Side-chain recognition between a nanobody and a bacterial ribbon-helix-helix protein

The target, a bacterial ribbon-helix-helix domain-containing protein or possibly one domain of it, has this sequence: MLTTTRFLPPEAVMCDIYASTDPSLYQSVARSVRIGGVVTSIKVERHFWQILEDIAAEGGLSLPQFLTQLHDEVIERRGEIGNFASLLRVVCATYLNRQLKP

The binder is a nanobody (VHH), numbered sequentially along its chain, and it starts as: QVQLVESGGGSVQAGGSLRLSCAASGSTSSISLYGWFRQAPGKEREGVAALNLLLGWTYYADSVKGRFTVSLDNAKNTVYLQMNSLKPEDTALYYCAAGPIALRGPLRPSKYDYWGQGTQVTVSA

A model of the two together, with the target as the first chain:
């Protein structure tokens, strides 16, 4: 993904923006969530946890409630959970993409 | 504030097809759920179809499964309900609705904050 910003305003400014990204945002953070009586460990980057909090709040849910309901719905539709962390990252990306619409 | 305007209703013979449109305008970035509802005279409003924008999941009432399809055109901010193999019992005033994410009960009216004024669909025998 390097060099995708070649045609932006002063190249030095764009490189500085990417290089100055707060490292704590991509620090992996594990959280334990009780789902159906089973404690499940979920590990995603801190930035995604922040976005998931926003998504849950928009739906009037606590983060644990949102995660539990999402997990249960995935099981109902697909019969298994699969890579839940990866699903959560995709949910966050979709959410952010919707926020960018005019 | 989100405003929803339905169109595409009309009269059709049984077995026919119609496509309803719902144009969304205003602060649509906060919307994660679109739904279609219908109400026949003397009956309660019922959920027909819903679309979860975060996961792309669709939901249908049992009475319309296999005949109706909900979809979204992101570029136009327009939700569609394709209705095939229409039956006289599908006759109703159809409403578009929008709300925040709801993973359980997306066919329940209480999950929706914004509503259109409705478009009439009449299916004759």
């Amino acid at each position: 993904m390097l060099t995708t910003t070649r045609f932006l305003p002063p190249e030095a400014v764009m490189c500085d923006i990417y290089a100055s990204t707060d490292p704590s945002l991509y620090q992996s953070v594990a959280r334990s969530v009780r789902i159906g009586g089973v404690v499940t460990s979920i590990k995603v980057e801190r930035h995604f946890w922040q976005i998931l909090e926003d998504i849950a709040a928009e739906g009037g849910l606590s983060l644990p409630q949102f995660l539990t309901q999402l997990h249960d719905e995935v099981i109902e539709r697909r019969g298994e959970i699969g890579n839940f962390a990866s699903l959560l990252r995709v949910v966050c990306a979709t959410y952010l993409n919707r926020q960018l619409k005019p | 504030q989100v405003q929803l305007v339905e169109s595409g209703g009309g009269s059709v013979q049984a077995g026919g097809s119609l496509r309803l449109s719902c144009a969304a305008s205003g602060s649509t970035s906060s919307i994660s759920l679109y739904g279609w509802f219908r109400q026949a005279p003397g009956k309660e409003r019922e959920g027909v179809a819903a679309l979860n924008l975060l996961l792309g999941w669709t939901y249908y009432a049992d009475s319309v499964k296999g005949r109706f399809t909900v979809s979204l055109d992101n570029a136009k901010n327009t939700v569609y309900l394709q209705m095939n193999s229409l039956k006289p019992e599908d006759t109703a005033l159809y409403y578009c609705a929008a709300g925040p994410i709801a993973l359980r009960g997306p066919l329940r009216p209480s999950k929706y904050d914004y509503w259109g004024q409705g478009t009439q669909v009449t299916v004759s025998a």

The site is a helical surface on which the target's nonpolar Phe66, Leu70, Val74 and Val91 and its aromatic Tyr95 are accompanied by charged residues, including Glu58, Asp72, Glu73, Arg77 and Arg98. The binder's CDR2 loop covers much of this surface, CDR3 reaches Glu58 and the stretch from Phe66 to Asp72, and CDR1 and the framework form hydrogen bonds near the target's C-terminus. All structures and binding effects here are computed rather than measured, and they may be mistaken. Each trial makes one change to the working design, the best one so far, and is judged against it.

1. W57F replaces a CDR2 tryptophan that lies against the target's Leu70, Glu73, Val74 and Arg77. Predicted binding is stronger, and this variant becomes the working design. Phe57 rests on Glu73, Arg77 and Arg78, while the binder's Leu54, Leu55 and Tyr59 gain contact with Val91, Leu70 and Glu73, respectively. The smaller ring probably lets its neighbours settle closer while still offering a flat face to the arginines.

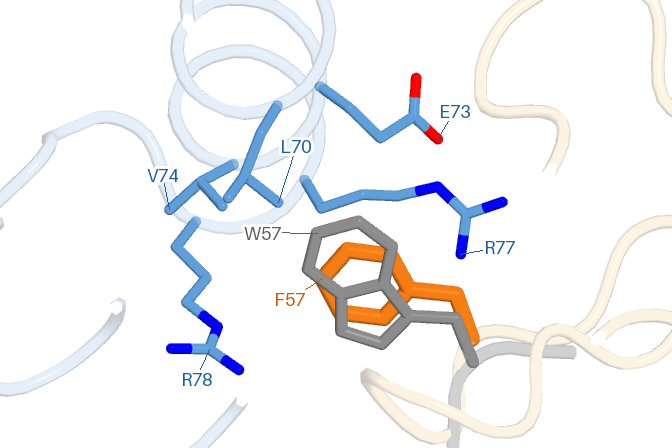
W57F beside the target's Leu70, Glu73, Val74, Arg77 and Arg78, with the old side chain in gray, the new one in orange and target residues in blue. Dashes in these pictures mark polar contacts in a single prediction; only those that persist from model to model count as bonds in the text.

2. Y59L changes a CDR2 tyrosine that hydrogen-bonds to the target's Glu73 and leans on both Glu73 and Arg77. The variant is predicted to bind much more weakly and is dropped. No reliable placement on the target emerges. Leucine has neither a hydroxyl for the carboxylate nor a ring for the arginine, and either loss could matter.

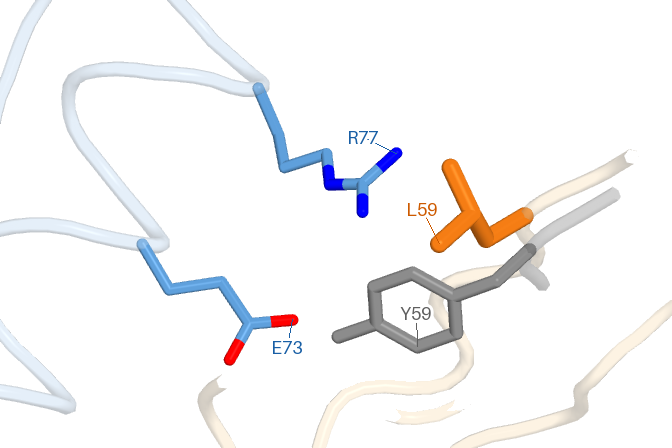
Y59L with the target's Glu73 and Arg77.

3. L103H alters a CDR3 leucine that sits against the target's Phe66, Gln69 and Leu70. Predicted binding is weaker, so leucine stays. His103 touches only Gln69, to which it also makes a backbone hydrogen bond. CDR2 gains contacts with Glu73 and Val74, but the binder's Pro100 leaves Glu58, and its Arg104 loses both Gln69 and a salt bridge to Asp72. A polar ring seems a poor partner for the nonpolar Phe66 and Leu70.

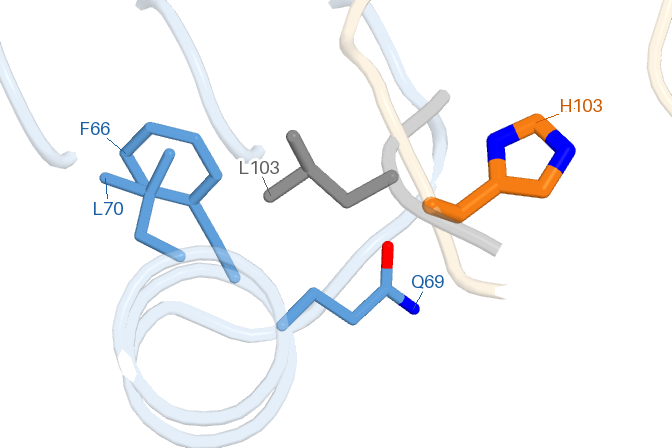
L103H with the target's Phe66, Gln69 and Leu70.

4. L54F enlarges a CDR2 leucine that contacts the target's Val91 and Tyr95. The result is far weaker predicted binding, and the change is not kept. The complex cannot be modelled with confidence, so the cause is uncertain. Phenylalanine is also hydrophobic, which suggests that the difficulty lies in fitting a larger, rigid ring here.

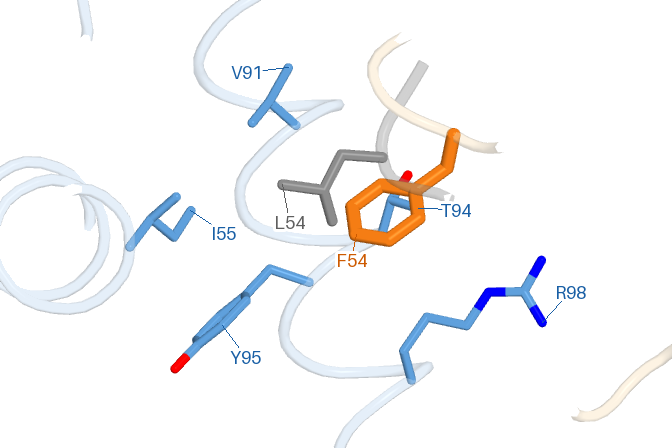
L54F among the target's Ile55, Val91, Thr94, Tyr95 and Arg98.

5. F57M puts a flexible chain in place of the binder's ring against the target's Glu73, Arg77 and Arg78. This design is predicted to bind far more weakly, and Phe57 remains. The model finds no dependable binding arrangement. Methionine has a similar hydrophobic character but lacks the flat aromatic face that probably suits the nearby arginines.

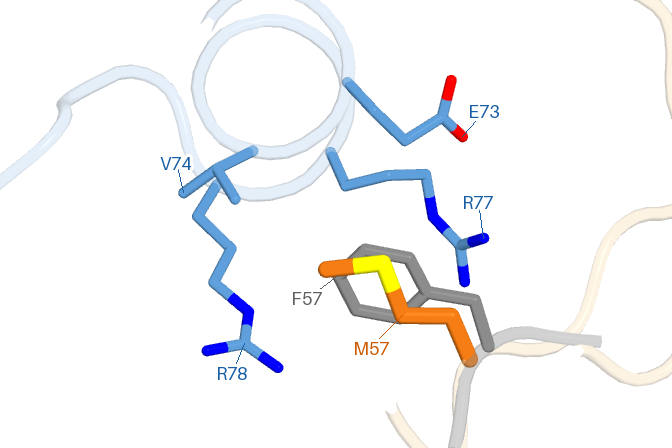
F57M with the target's Glu73, Val74, Arg77 and Arg78.

6. L55M lengthens a CDR2 side chain that rests on the target's Leu70. Predicted binding is essentially unchanged, and the working design keeps leucine. Met55 reaches Val91 as well as Leu70, and the binder's Leu54 picks up Thr94, but Phe57 loses Arg78. The position appears to accept another nonpolar chain of similar volume, with gains and losses perhaps cancelling.

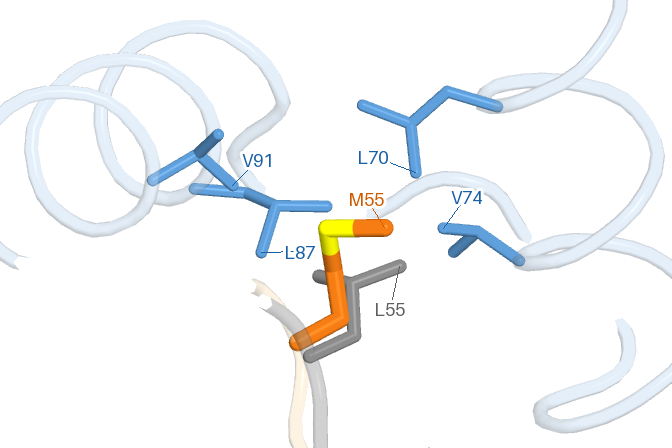
L55M among the target's Leu70, Val74, Leu87 and Val91.

7. F57L substitutes a branched aliphatic group for the binder's phenylalanine, which meets the target's Glu73, Arg77 and Arg78. Predicted binding is much weaker, and the change is discarded. As with methionine, no trustworthy complex is obtained. Hydrophobicity alone seems insufficient at a position facing long, charged side chains.

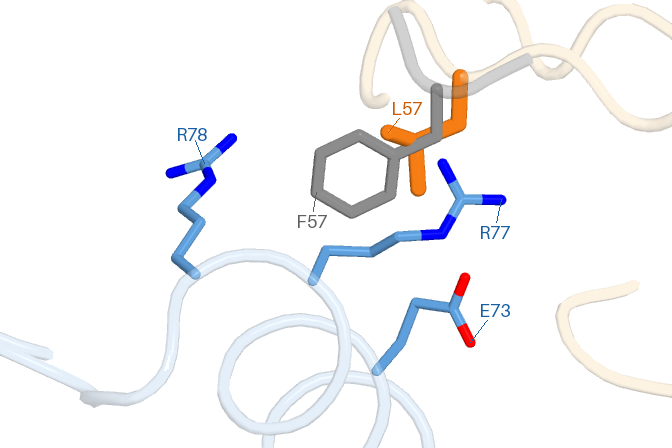
F57L with the target's Glu73, Arg77 and Arg78.

8. P100K replaces a CDR3 proline that touches the target's Glu58 and Gly59. The variant is predicted to bind more tightly and becomes the working design. Lys100 itself makes no lasting contact with the target. Instead, the binder's Ile101 reaches Ile55 and Leu55 gains Glu73 and Val74, although Leu54 loses Val91. The benefit may be indirect, with the loop settling differently once the proline ring is gone. General attraction to the acidic surface is also possible, but no salt bridge from the lysine is seen.

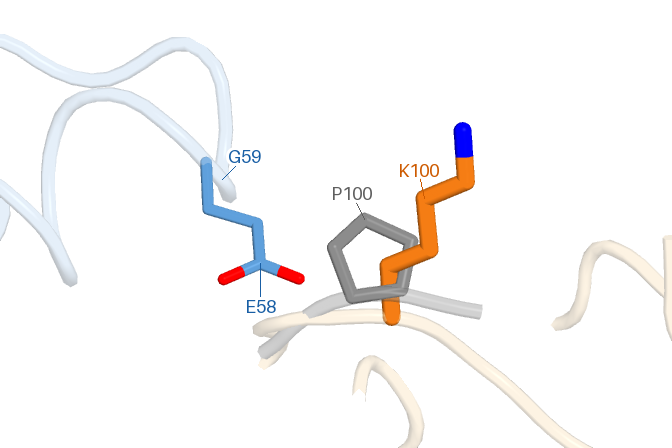
P100K with the target's Glu58 and Gly59.

9. T58P changes a CDR2 threonine whose backbone hydrogen-bonds to the target's Arg77. With proline, predicted binding is weaker, so threonine stays. The hydrogen bond survives, but over in CDR3, Arg104 loses its salt bridge to the target's Asp72. The local contacts do not explain this, though proline's restricted backbone might shift how the whole binder sits.

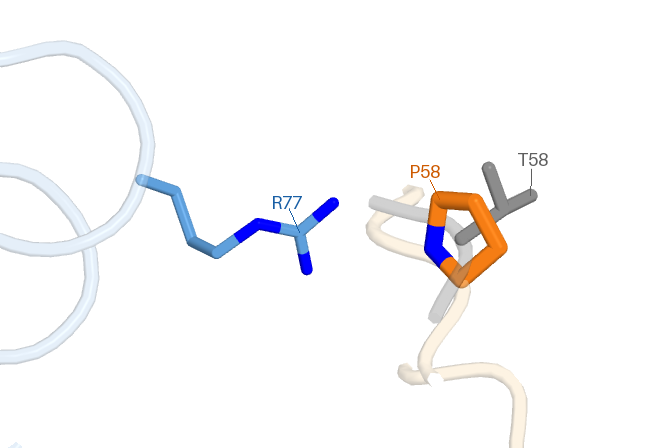
T58P with the target's Arg77.

10. L55H exchanges the CDR2 leucine that now contacts the target's Leu70, Glu73 and Val74. The design is predicted to bind much more weakly and is set aside. Its position on the target becomes uncertain. Since methionine is tolerated here, the likely problem is a stiff, polar ring in largely hydrocarbon surroundings.

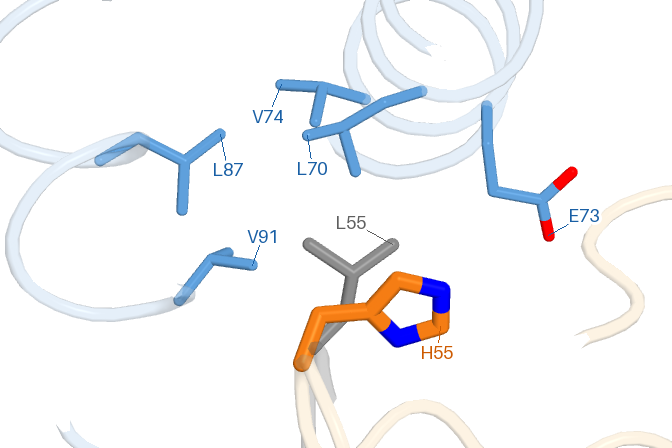
L55H among the target's Leu70, Glu73, Val74, Leu87 and Val91.

11. S30N modifies a CDR1 serine that only grazes the target's Glu58. Predicted binding stays about level, and serine is retained. Asn30 lies against Glu58 and hydrogen-bonds to it, while the binder's framework Asn74 loses its hydrogen bond to Arg98. One polar contact may simply offset the other, and an exposed hydrogen bond often adds little because it replaces bonds to water.

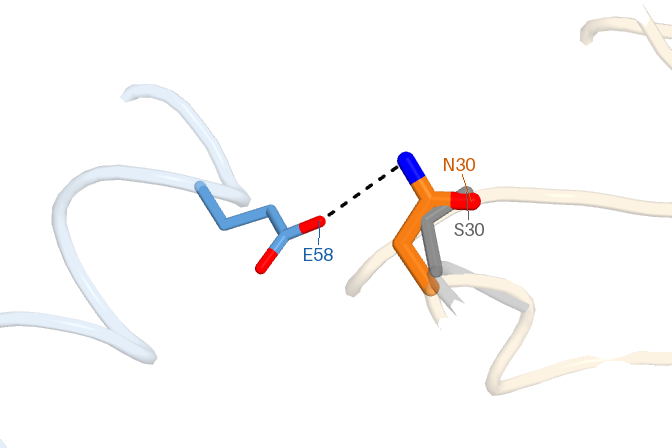
S30N with the target's Glu58.

12. Y59H puts a smaller ring in place of the binder's tyrosine, which hydrogen-bonds to the target's Glu73 and lies along Glu73 and Arg77. Predicted binding is far weaker, and Tyr59 stays. His59 still forms a hydrogen bond to Glu73 but no longer rests against either residue. Taken with the leucine variant, this suggests that the position needs tyrosine's broad ring, and that a hydrogen bond alone cannot replace it.

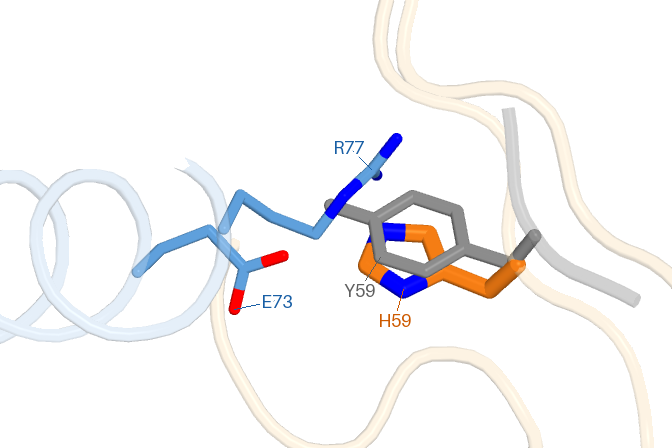
Y59H with the target's Glu73 and Arg77.

13. L103F enlarges the CDR3 leucine that meets the target's Phe66, Gln69 and Leu70. The variant is predicted to bind more weakly and is not carried forward. Phe103 keeps these partners and adds Glu73, and the binder's Lys100 now touches Glu58. However, Leu55 loses Glu73 and Val74, and Ile101 loses the target's Ile55. The bulkier ring may hold neighbouring residues away from the surface. With histidine also disfavored, leucine's shape appears to matter along with its nonpolar character.

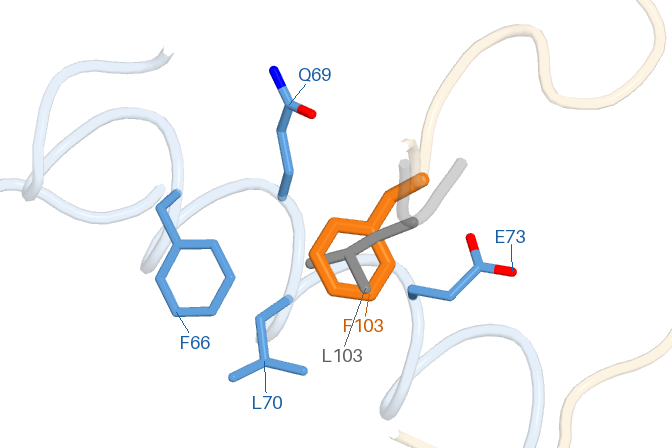
L103F with the target's Phe66, Gln69, Leu70 and Glu73.

14. F57I replaces the binder's phenylalanine, which in the working design spans the target's Glu73, Val74, Arg77 and Arg78. Weaker binding is predicted, so Phe57 is kept. Ile57 reaches only Arg77. Like methionine and leucine, isoleucine probably cannot cover this surface as a ring does, while tryptophan seems larger than the position needs.

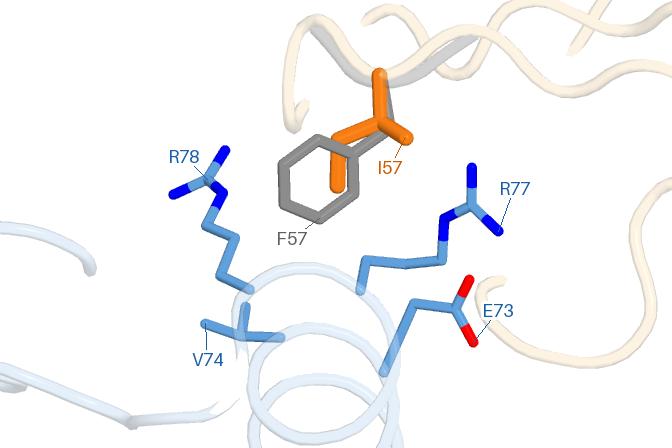
F57I with the target's Glu73, Val74, Arg77 and Arg78.

15. T58I alters the CDR2 threonine that engages the target's Arg77 through its backbone. There is no appreciable change in predicted binding, and the working design stands. Ile58 makes the same hydrogen bond. The side chain appears to matter little here, provided it does not constrain the backbone as proline does.

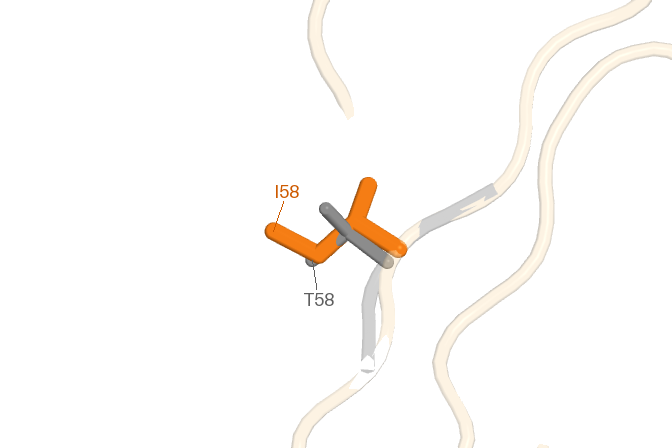
T58I, with no target residue near enough to be drawn.

16. S30D introduces a carboxylate at the CDR1 serine that lightly brushes the target's Glu58. Predicted binding is much weaker, and the change is rejected. Asp30 places its negative charge close to that of Glu58. The binder's Leu55 also loses Glu73, Ile101 loses Gly59, and Asn74 loses its hydrogen bond to Arg98. Asparagine is nearly the same shape and is tolerated, so charge repulsion is the likely cause.

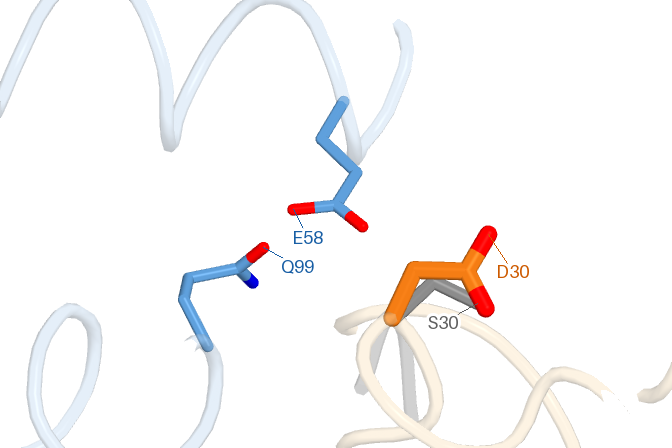
S30D with the target's Glu58 and Gln99.

17. S32W places a large aromatic group at a CDR1 serine that has no persistent contact with the target. This variant is predicted to bind more tightly and becomes the working design. Trp32 hydrogen-bonds to the target's Glu58 and lies against Thr94, Tyr95 and Arg98, and the binder's Leu54 gains Phe66 and Val91. In exchange, Ser29 loses its backbone hydrogen bond to Gln99, Leu53 leaves Arg98, and Leu55 leaves Glu73. The indole probably fills unused space, combining a broad face with an NH group suited to the carboxylate.

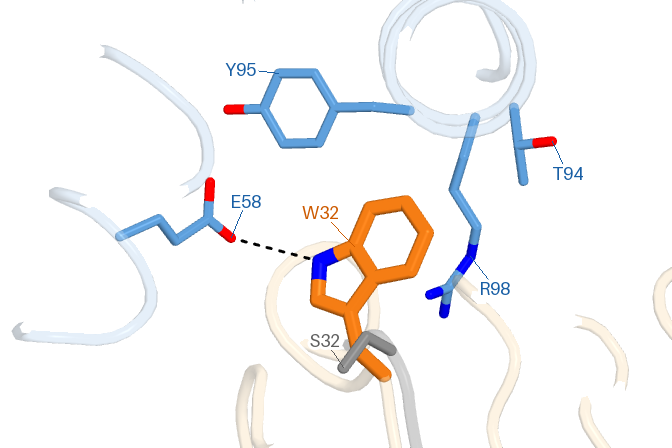
S32W with the target's Glu58, Thr94, Tyr95 and Arg98.

The best design overall carries W57F, P100K and S32W. Its predicted binding is far stronger than that of the starting nanobody, and its interface is modelled with confidence. Its sequence is: QVQLVESGGGSVQAGGSLRLSCAASGSTSSIWLYGWFRQAPGKEREGVAALNLLLGFTYYADSVKGRFTVSLDNAKNTVYLQMNSLKPEDTALYYCAAGKIALRGPLRPSKYDYWGQGTQVTVSA

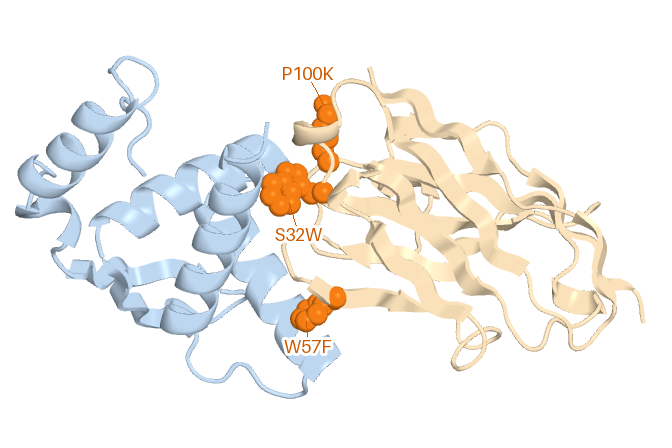
The whole final complex, with the target in pale blue, the binder in pale orange and the side chains that differ from the start as orange spheres.

For this target, the predictions favor aromatic rings where polar side chains offer a surface to lie along. On the binder, that means tryptophan at 32 between the target's Glu58, Tyr95 and Arg98, phenylalanine at 57 against Arg77 and Arg78, and tyrosine at 59 against Glu73 and Arg77. For the nonpolar patch of Phe66, Leu70 and Val91, they favor leucine at binder positions 54, 55 and 103, with methionine an equal alternative at 55. In CDR3, lysine is preferred to proline at 100, apparently for indirect reasons.

Other modelled contacts complete the interface, though no trial tests them directly. The binder's Ile101 meets the target's Ile55, Glu58, Gly59 and Tyr95, its Arg104 forms salt bridges with Asp72, Glu73 and Glu76, and the backbones of Thr28 and Ile31 hydrogen-bond to Arg98.

The predictions argue against a negative charge at binder position 30, phenylalanine at 54 or 103, histidine at 55 or 103, aliphatic chains at 57, proline at 58, and leucine or histidine at 59. They favor side chains that fit their own patch while leaving their neighbours in contact with the target.